# Side-chain changes in a nanobody modelled against bacterial acylphosphatase

The surface covered by this nanobody (VHH) lies on a bacterial acylphosphatase and consists of one face of a helix and the β-strand beside it. All structures and binding changes described here are computational predictions, not experimental observations.

Target sequence: MSETRYFRVSGTVQGVGFRVATQQTARRLSLAGWVRNRADGDVELVAAGKPRALDELTDWLHAGPAAARVTHVAVETGAPASSPDLADPFAVI

Starting nanobody: QVQLVESGGGLAKPGGSLRLSCVATGTTFTIDSMGWYRQAPGKDRELVAEISNGGTINYADSVKGRFTISRDDAKNAVYLQMSDLKSEDTAVYYCNIVLEKRRRGVTMLYRYWGQGTRVTVSS

The two are predicted to dock like this:
Amino acid sequence: MSETRYFRVSGTVQGVGFRVATQQTARRLSLAGWVRNRADGDVELVAAGKPRALDELTDWLHAGPAAARVTHVAVETGAPASSPDLADPFAVI
Amino acid sequence: QVQLVESGGGLAKPGGSLRLSCVATGTTFTIDSMGWYRQAPGKDRELVAEISNGGTINYADSVKGRFTISRDDAKNAVYLQMSDLKSEDTAVYYCNIVLEKRRRGVTMLYRYWGQGTRVTVSS
């Protein structure tokens, strides 16, 4: 059964390789979706796939790549209204 | 596995009352926020009322004075007492909770939604 989740990651998360690392992780987990920077400094993403794979992505996001300093991760079922279509394979946008 | 079970929806006449209930199961964590949103046909989902663990309550302007939110932390339940119902209150009402977890200094916020209960107000 496929599930979709929306994530918003806060902290020192832009300019540290976060989006590329997220893409690599999501592709390894066979998740579709996208990741992008927000104007407020957060990184946001939508990922879809097996619930176990989504749990593993969630666990990874609390740390991110070595250069990042994550302070908050918000997780919500589904995708925001008017969000981009899910990419397969998972894409930086 | 967190699950939300909503009840109390149905048909009411204008001026009538309904009481919505939602019980969260599958978690031992303190629920940081509980609330109700609604979605009428052809409209976006909107906040109706929310109540924090600390007791702060927020209502949509359209329901102030008519709806009362409360929570029972022993039961992990949230209630919406709906009075003086109007036709514009017709919608699917969704329970919503937020769990906050701390993991190695990171704050994780998990938002969960119920499947909805229909409220119809008509003469």
């Amino acid at each position: 059964m496929s599930e979709t989740r929306y994530f918003r990651v806060s902290g020192t998360v832009q300019g540290v390789g976060f989006r590329v690392a997220t893409q690599q992780t999501a592709r390894r987990l066979s998740l579709a979706g996208w990741v992008r920077n927000r104007a407020d400094g957060d990184v946001e993403l939508v990922a879809a796939g097996k619930p176990r794979a989504l749990d593993e992505l969630t666990d990874w996001l609390h740390a991110g790549p070595a250069a990042a300093r994550v302070t908050h991760v918000a997780v919500e079922t589904g995708a925001p209204a008017s969000s981009p279509d899910l990419a397969d394979p998972f894409a930086v946008i | 596995q967190v699950q939300l079970v909503e009840s109390g929806g149905g048909l009411a006449k204008p001026g009538g009352s309904l009481r919505l209930s939602c019980v969260a199961t599958g978690t031992t964590f303190t629920i940081d926020s509980m609330g109700w949103y609604r979605q009428a046909p052809g409209k976006d989902r909107e906040l109706v009322a929310e109540i924090s663990n600390g007791g702060t309550i927020n209502y949509a302007d359209s329901v102030k004075g008519r709806f009362t939110i409360s929570r029972d932390d022993a039961k992990n339940a949230v209630y919406l007492q709906m009075s003086d119902l109007k036709s514009e209150d017709t919608a699917v009402y969704y329970c919503n909770i937020v769990l906050e977890k701390r993991r190695r200094g990171v704050t994780m916020l998990y938002r969960y939604w119920g499947q909805g209960t229909r409220v119809t107000v008509s003469s």

Numbering is sequential along each chain and follows no antibody scheme. The target's helix contributed Thr58, Asp59 and His62, and its strand ran from Val70 to Thr77. The binder met them mainly through CDR3, where all changed positions lay unless noted. Each mutant was built from and compared with the current lead, initially the starting nanobody.

## 1. Arg103Lys/Thr107Pro

Binder Arg103 formed a salt bridge with target Asp59 and rested against His62, while Thr107 touched target His72 and made backbone hydrogen bonds with Thr71 and Val73. The mutant came out far behind in the prediction. It could not be placed reliably on the target, leaving no contacts to explain why.

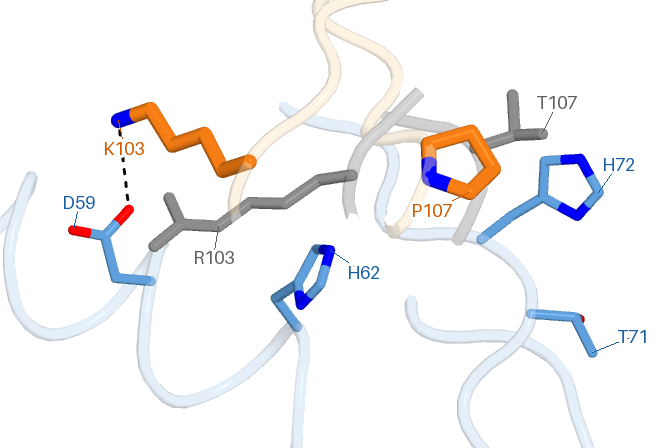
Arg103Lys/Thr107Pro near target Asp59, His62, Thr71 and His72, with old side chains gray, new ones orange and target residues blue. The close-ups each come from a single predicted structure, whose polar contacts are dashed; a bond that most other predictions lack is treated as absent in the text.

## 2. Leu109Phe/Tyr110Phe

Leu109 paired its backbone with target Val73 and Val75 and contacted Ala74; Tyr110 lay against target Thr58 and Val75. The pair was predicted to be strongly deleterious, and no dependable complex emerged. Added bulk at 109 or the missing hydroxyl at 110 might have been responsible.

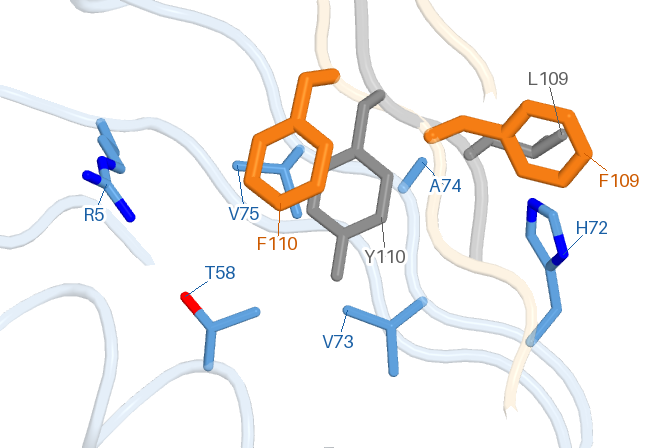
Leu109Phe/Tyr110Phe beside target Thr58 and His72 to Val75.

## 3. Met108Val/Tyr110Met

Met108 touched target His62 and Val73, close to where Tyr110 met Thr58 and Val75. Replacing both put the mutant far behind in the prediction. Its position was uncertain, but two smaller side chains may have covered the surface between helix and strand poorly.

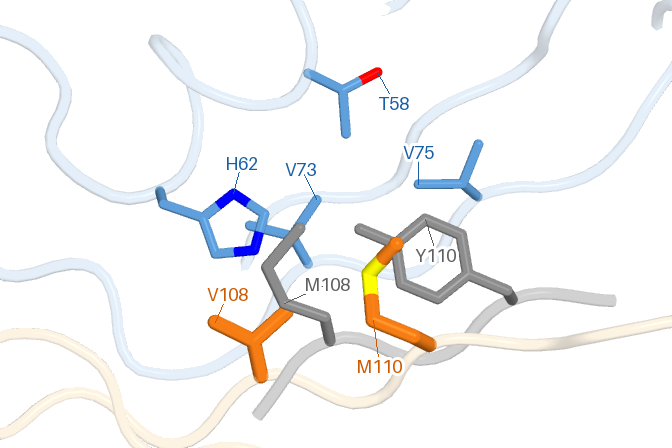
Met108Val/Tyr110Met with target Thr58, His62, Val73 and Val75.

## 4. Arg103Leu/Met108Ala

Both original residues contacted target His62, with Arg103 also reaching Asp59 and Met108 reaching Val73. The changes were predicted to be highly deleterious. No trustworthy structure resulted, so the loss of charge could not be separated from the loss of nonpolar bulk.

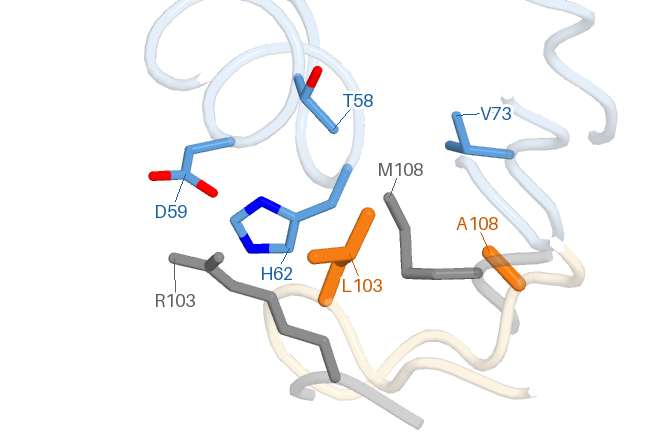
Arg103Leu/Met108Ala laid onto the earlier design's pose, near target Thr58, Asp59, His62 and Val73.

## 5. Arg103Pro/Met108Thr

This mutant also replaced the arginine paired with target Asp59 and the methionine against His62 and Val73. It was predicted to be neutral and was not kept. Pro103 touched only His62, while Thr108 retained the methionine's partners and added a hydrogen bond to His62. That bond may have offset the loss of the salt bridge, of Thr107's backbone bond to target Thr71 and of Leu109's contact with target Ala74.

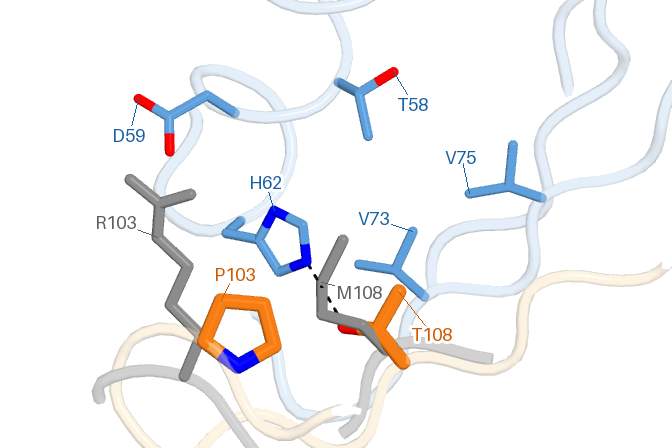
Arg103Pro/Met108Thr among target Thr58, Asp59, His62 and Val73.

## 6. Arg103Ile/Gly105Ile

Arg103 engaged target Asp59 and His62, whereas Gly105 only grazed target Thr71. The mutant came out behind in the prediction, without a well-defined binding position. Glycine permits backbone angles that isoleucine disfavors, so the loop may have been strained, although the charge at 103 was lost too.

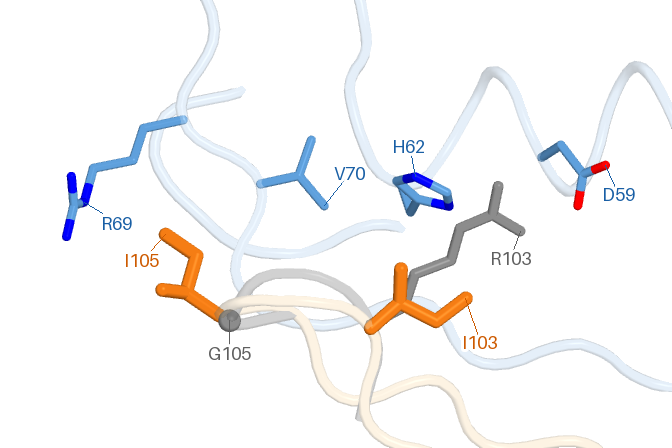
Arg103Ile/Gly105Ile near target Asp59, His62, Arg69 and Val70.

## 7. Thr107Asp/Met108Leu

Thr107 ran along target Thr71 to Val73, and Met108 spanned target His62 and Val73. The prediction placed this mutant far behind. The complex was too uncertain to interpret, though aspartate's low preference for β-strands or leucine's different shape could have contributed.

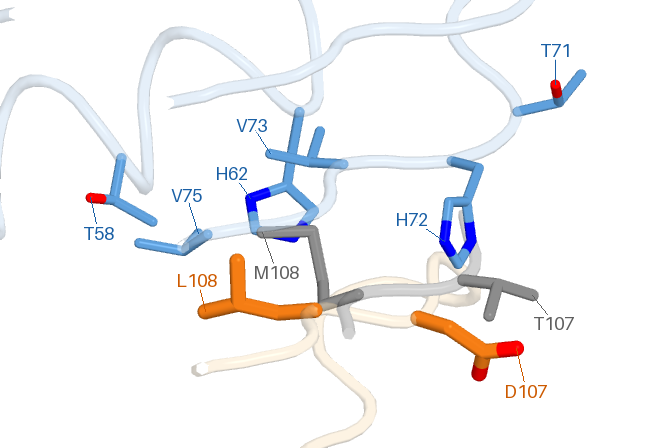
Thr107Asp/Met108Leu with target His62, Thr71, His72 and Val73.

## 8. Arg103Lys/Leu109Asp

Arg103 supplied the salt bridge to target Asp59, and Leu109 lay over target Ala74 while pairing with Val73 and Val75. The combination was predicted to be beneficial and became the current lead. Lys103 preserved the salt bridge and the His62 contact. Asp109 kept the backbone pairing but now touched and hydrogen-bonded to target His72, suggesting that a polar side chain suited this spot.

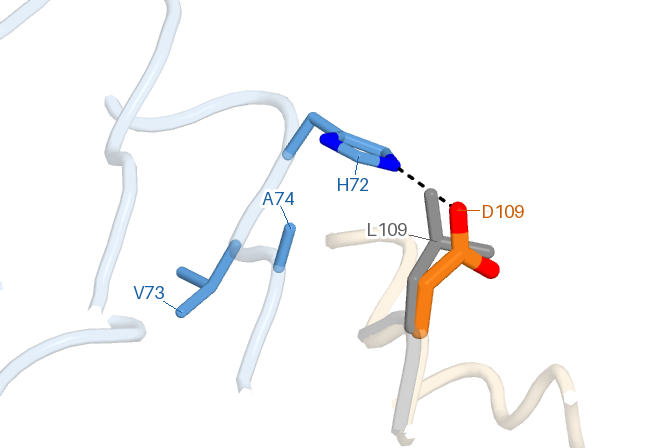
Leu109Asp beside target His72, Val73 and Ala74.

## 9. Gly105Phe/Tyr110Thr

In the new lead, Gly105 brushed target Thr71 and Tyr110 rested on target Val75. These changes were predicted to be strongly deleterious, and the binder's placement was unreliable. A constrained loop, reduced cover over Val75, or both could account for this.

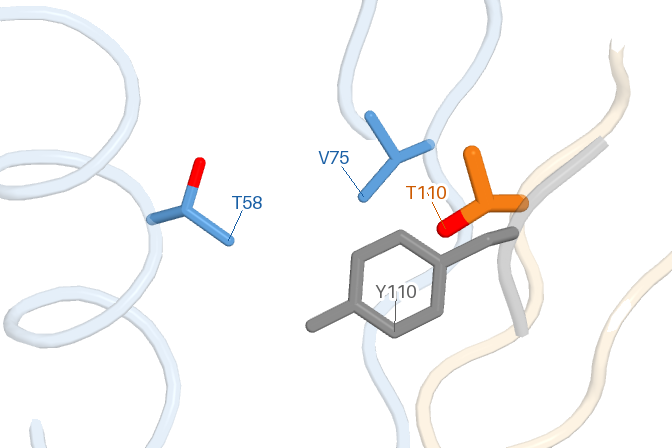
Tyr110Thr near target Thr58 and Val75.

## 10. Thr107Pro/Met108Ile

Thr107 contacted target His72 and bonded through its backbone to Thr71 and Val73; Met108 touched target His62 and Val73. The mutant came out ahead in the prediction, and both changes were carried forward.

Pro107, lacking an amide hydrogen, lost the Thr71 bond but kept the other contacts, and Ile108 met target Thr58 and Val73. Binder Lys103 settled against target Asp59, while binder Val106 left target His72. Proline and a β-branched neighbor may have stiffened the loop in a suitable shape. Lys103 and Pro107 had fared badly together in mutant 1, so their effect apparently depended on the surrounding residues.

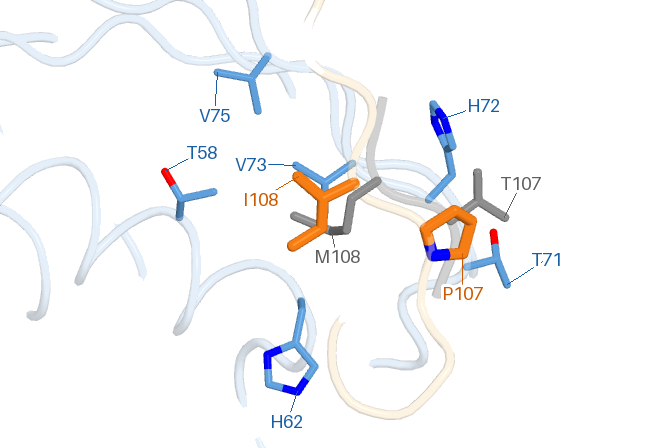
Thr107Pro/Met108Ile with target Thr58, His62, Thr71, His72 and Val73.

## 11. Asp109His/Arg111Ile

Asp109 hydrogen-bonded to target His72, while Arg111 lay against target Glu76 and made a backbone bond with Val75. The pair was predicted to be beneficial, making this mutant the current lead. Both new residues kept their predecessors' contacts, which therefore did not explain the gain. Histidine and isoleucine generally suit β-strands better than aspartate and arginine, respectively, and may have steadied the pairing.

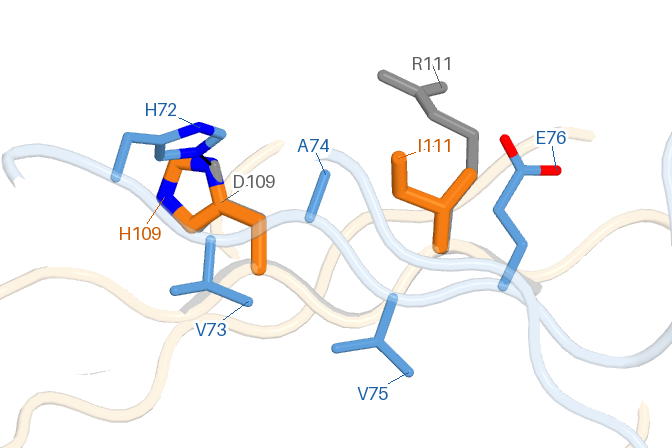
Asp109His/Arg111Ile along target His72 to Glu76.

## 12. Ile108Ser/Ile111Val

Ile108 contacted target Thr58 and Val73, and Ile111 met target Val75 and Glu76. Shrinking both left the mutant far behind in the prediction. Yet Ser108 hydrogen-bonded to target His62 and still touched Val73, Val111 added a backbone bond to target Thr77, and binder Val106 and Trp113 gained contact with target His72 and Glu76, respectively. Lost nonpolar bulk may have outweighed these additions.

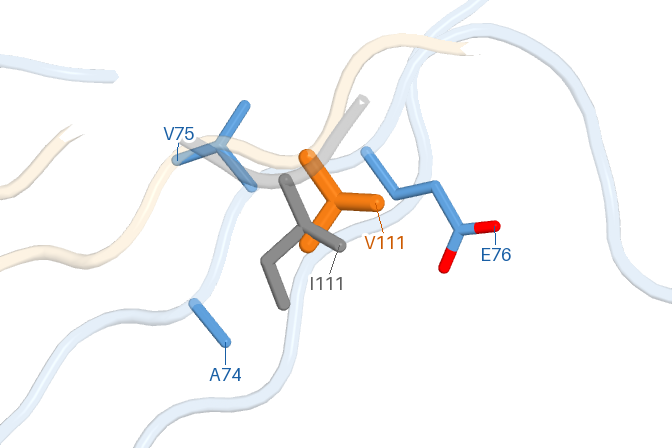
Ile111Val beside target Ala74, Val75 and Glu76.

## 13. Ile108Val/Ile111Asn

The same isoleucines, one against target Thr58 and Val73 and the other against Val75 and Glu76, were replaced here. The result was predicted to be strongly deleterious. Val108 no longer reached Thr58, whereas Asn111 retained the earlier contacts. Thinner packing at 108 or asparagine's weak strand preference might explain the decline.

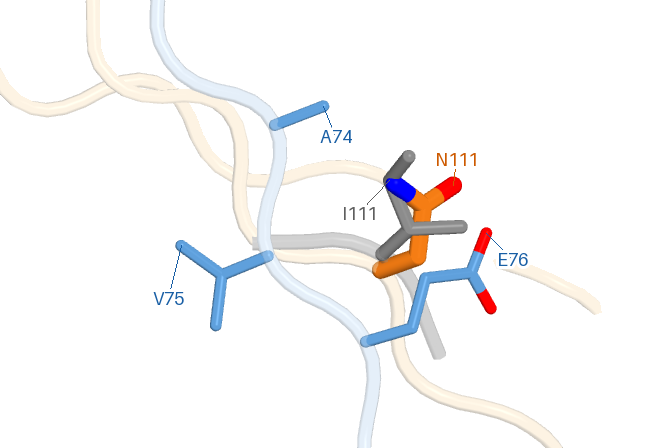
Ile111Asn next to target Ala74, Val75 and Glu76.

## 14. Ile108Leu/Ile111Val

Both changes were conservative, altering the side chains over target Thr58 and Val73 and over Glu76. The mutant came out far behind in the prediction, with no credible binding geometry. Leucine matches isoleucine in size, so shape may have mattered at 108, but Val111 was an equally possible cause.

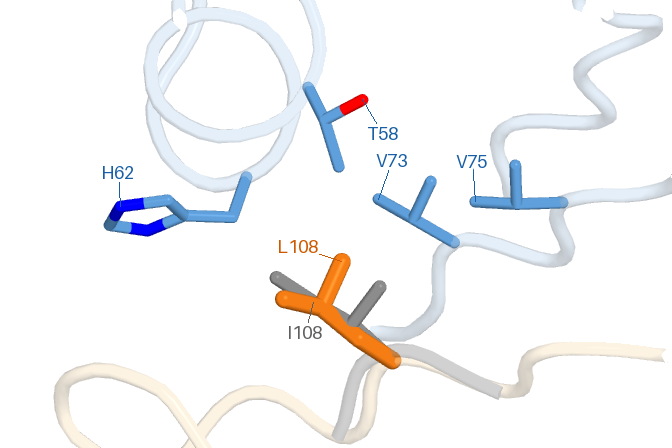
Ile108Leu among target Thr58, His62, Val73 and Val75.

## 15. Asp32Glu/Lys101Arg

Neither Asp32, in CDR1, nor Lys101 made a persistent contact with the target. The mutant came out ahead in the prediction and became the current lead. Arg101 took over the salt bridge to target Asp59 from Lys103, while Glu32 still had no steady partner. Arginine's longer reach was a plausible source of the gain, though it was not tested alone.

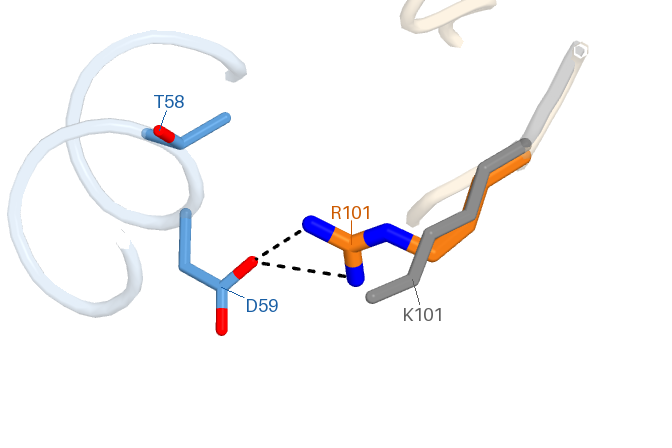
Lys101Arg near target Thr58 and Asp59.

## 16. Ile108Val/Tyr110Trp

In this lead, Ile108 touched target Val73 and Tyr110 touched target Val75. The changes were predicted to be highly deleterious. The binder adopted a different pose, with Val108 lacking any stable contact and Trp110 against target Glu76, Gly78, Ala79 and Pro80. The larger ring may not have fitted the original site.

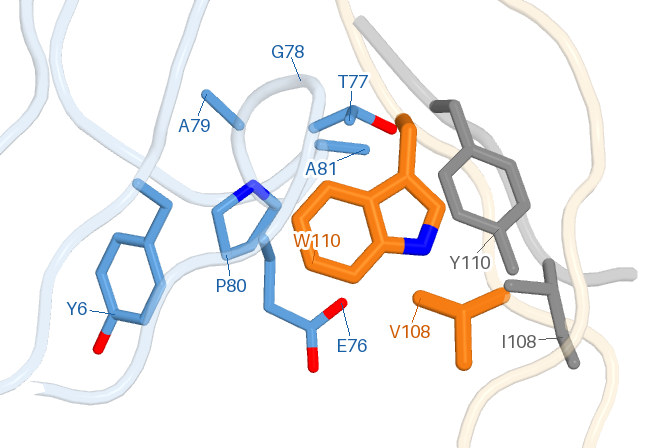
Ile108Val/Tyr110Trp, with the old binder laid onto the new pose, near target Glu76 to Ala81.

## 17. Lys103Pro/Ile108Met

Lys103 rested against target Asp59 and His62, and Ile108 against Val73. The prediction put this mutant far behind. Met108 reached target Thr58, His62 and Val73, but Pro103 touched only His62, binder Arg101 lost its salt bridge and binder Val106 left His62. Proline had been tolerated at 103 in mutant 5, so here it may have been costly by displacing the newly acquired Arg101.

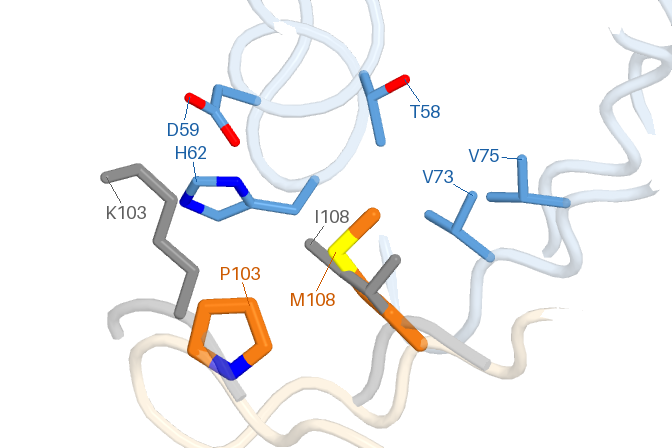
Lys103Pro/Ile108Met with target Thr58, Asp59, His62 and Val73.

## What the predictions favor on this surface

Mutant 15 was the best design and came out far ahead of the starting nanobody in the prediction, with a confidently modelled interface. It carried Asp32Glu/Lys101Arg/Arg103Lys/Thr107Pro/Met108Ile/Leu109His/Arg111Ile.

Final sequence: QVQLVESGGGLAKPGGSLRLSCVATGTTFTIESMGWYRQAPGKDRELVAEISNGGTINYADSVKGRFTISRDDAKNAVYLQMSDLKSEDTAVYYCNIVLERRKRGVPIHYIYWGQGTRVTVSS

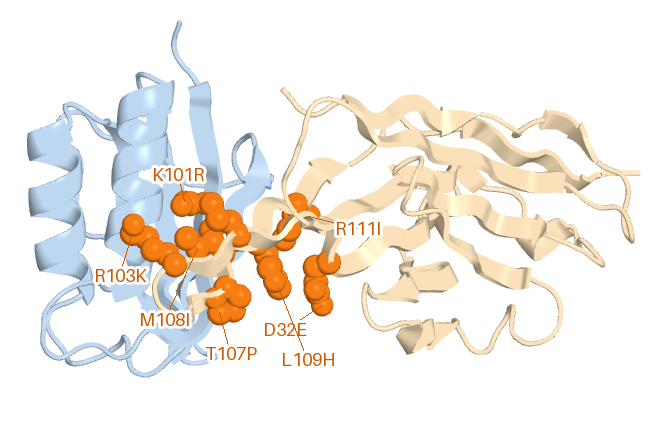
The final complex, with the target pale blue, the binder pale orange and side chains that differ from the start as orange spheres.

The predictions favored a CDR3 that paired its backbone with target Val73 and Val75 through binder positions 107, 109 and 111. Along this stretch they favored proline at 107 against target His72, isoleucine at 108 over Val73, a hydrogen-bonding partner for His72 at 109, tyrosine at 110 over Val75, and isoleucine at 111 beside Glu76. Toward the helix, they favored a long positive side chain reaching target Asp59, ultimately Arg101 with Lys103 alongside. Binder Val106 covered target His62, Val70 and Thr71, and framework Trp113 hydrogen-bonded to target Glu76.

Every mutant that replaced binder Gly105 or Tyr110, or that replaced Ile108 once it was in place, came out behind in the prediction. Because changes always came in pairs, these are cautions about combinations more than verdicts on single residues. The predictions argued against bulk at 105 and against trading the nonpolar packing at 108 and 111 for smaller or polar side chains, even when new hydrogen bonds appeared.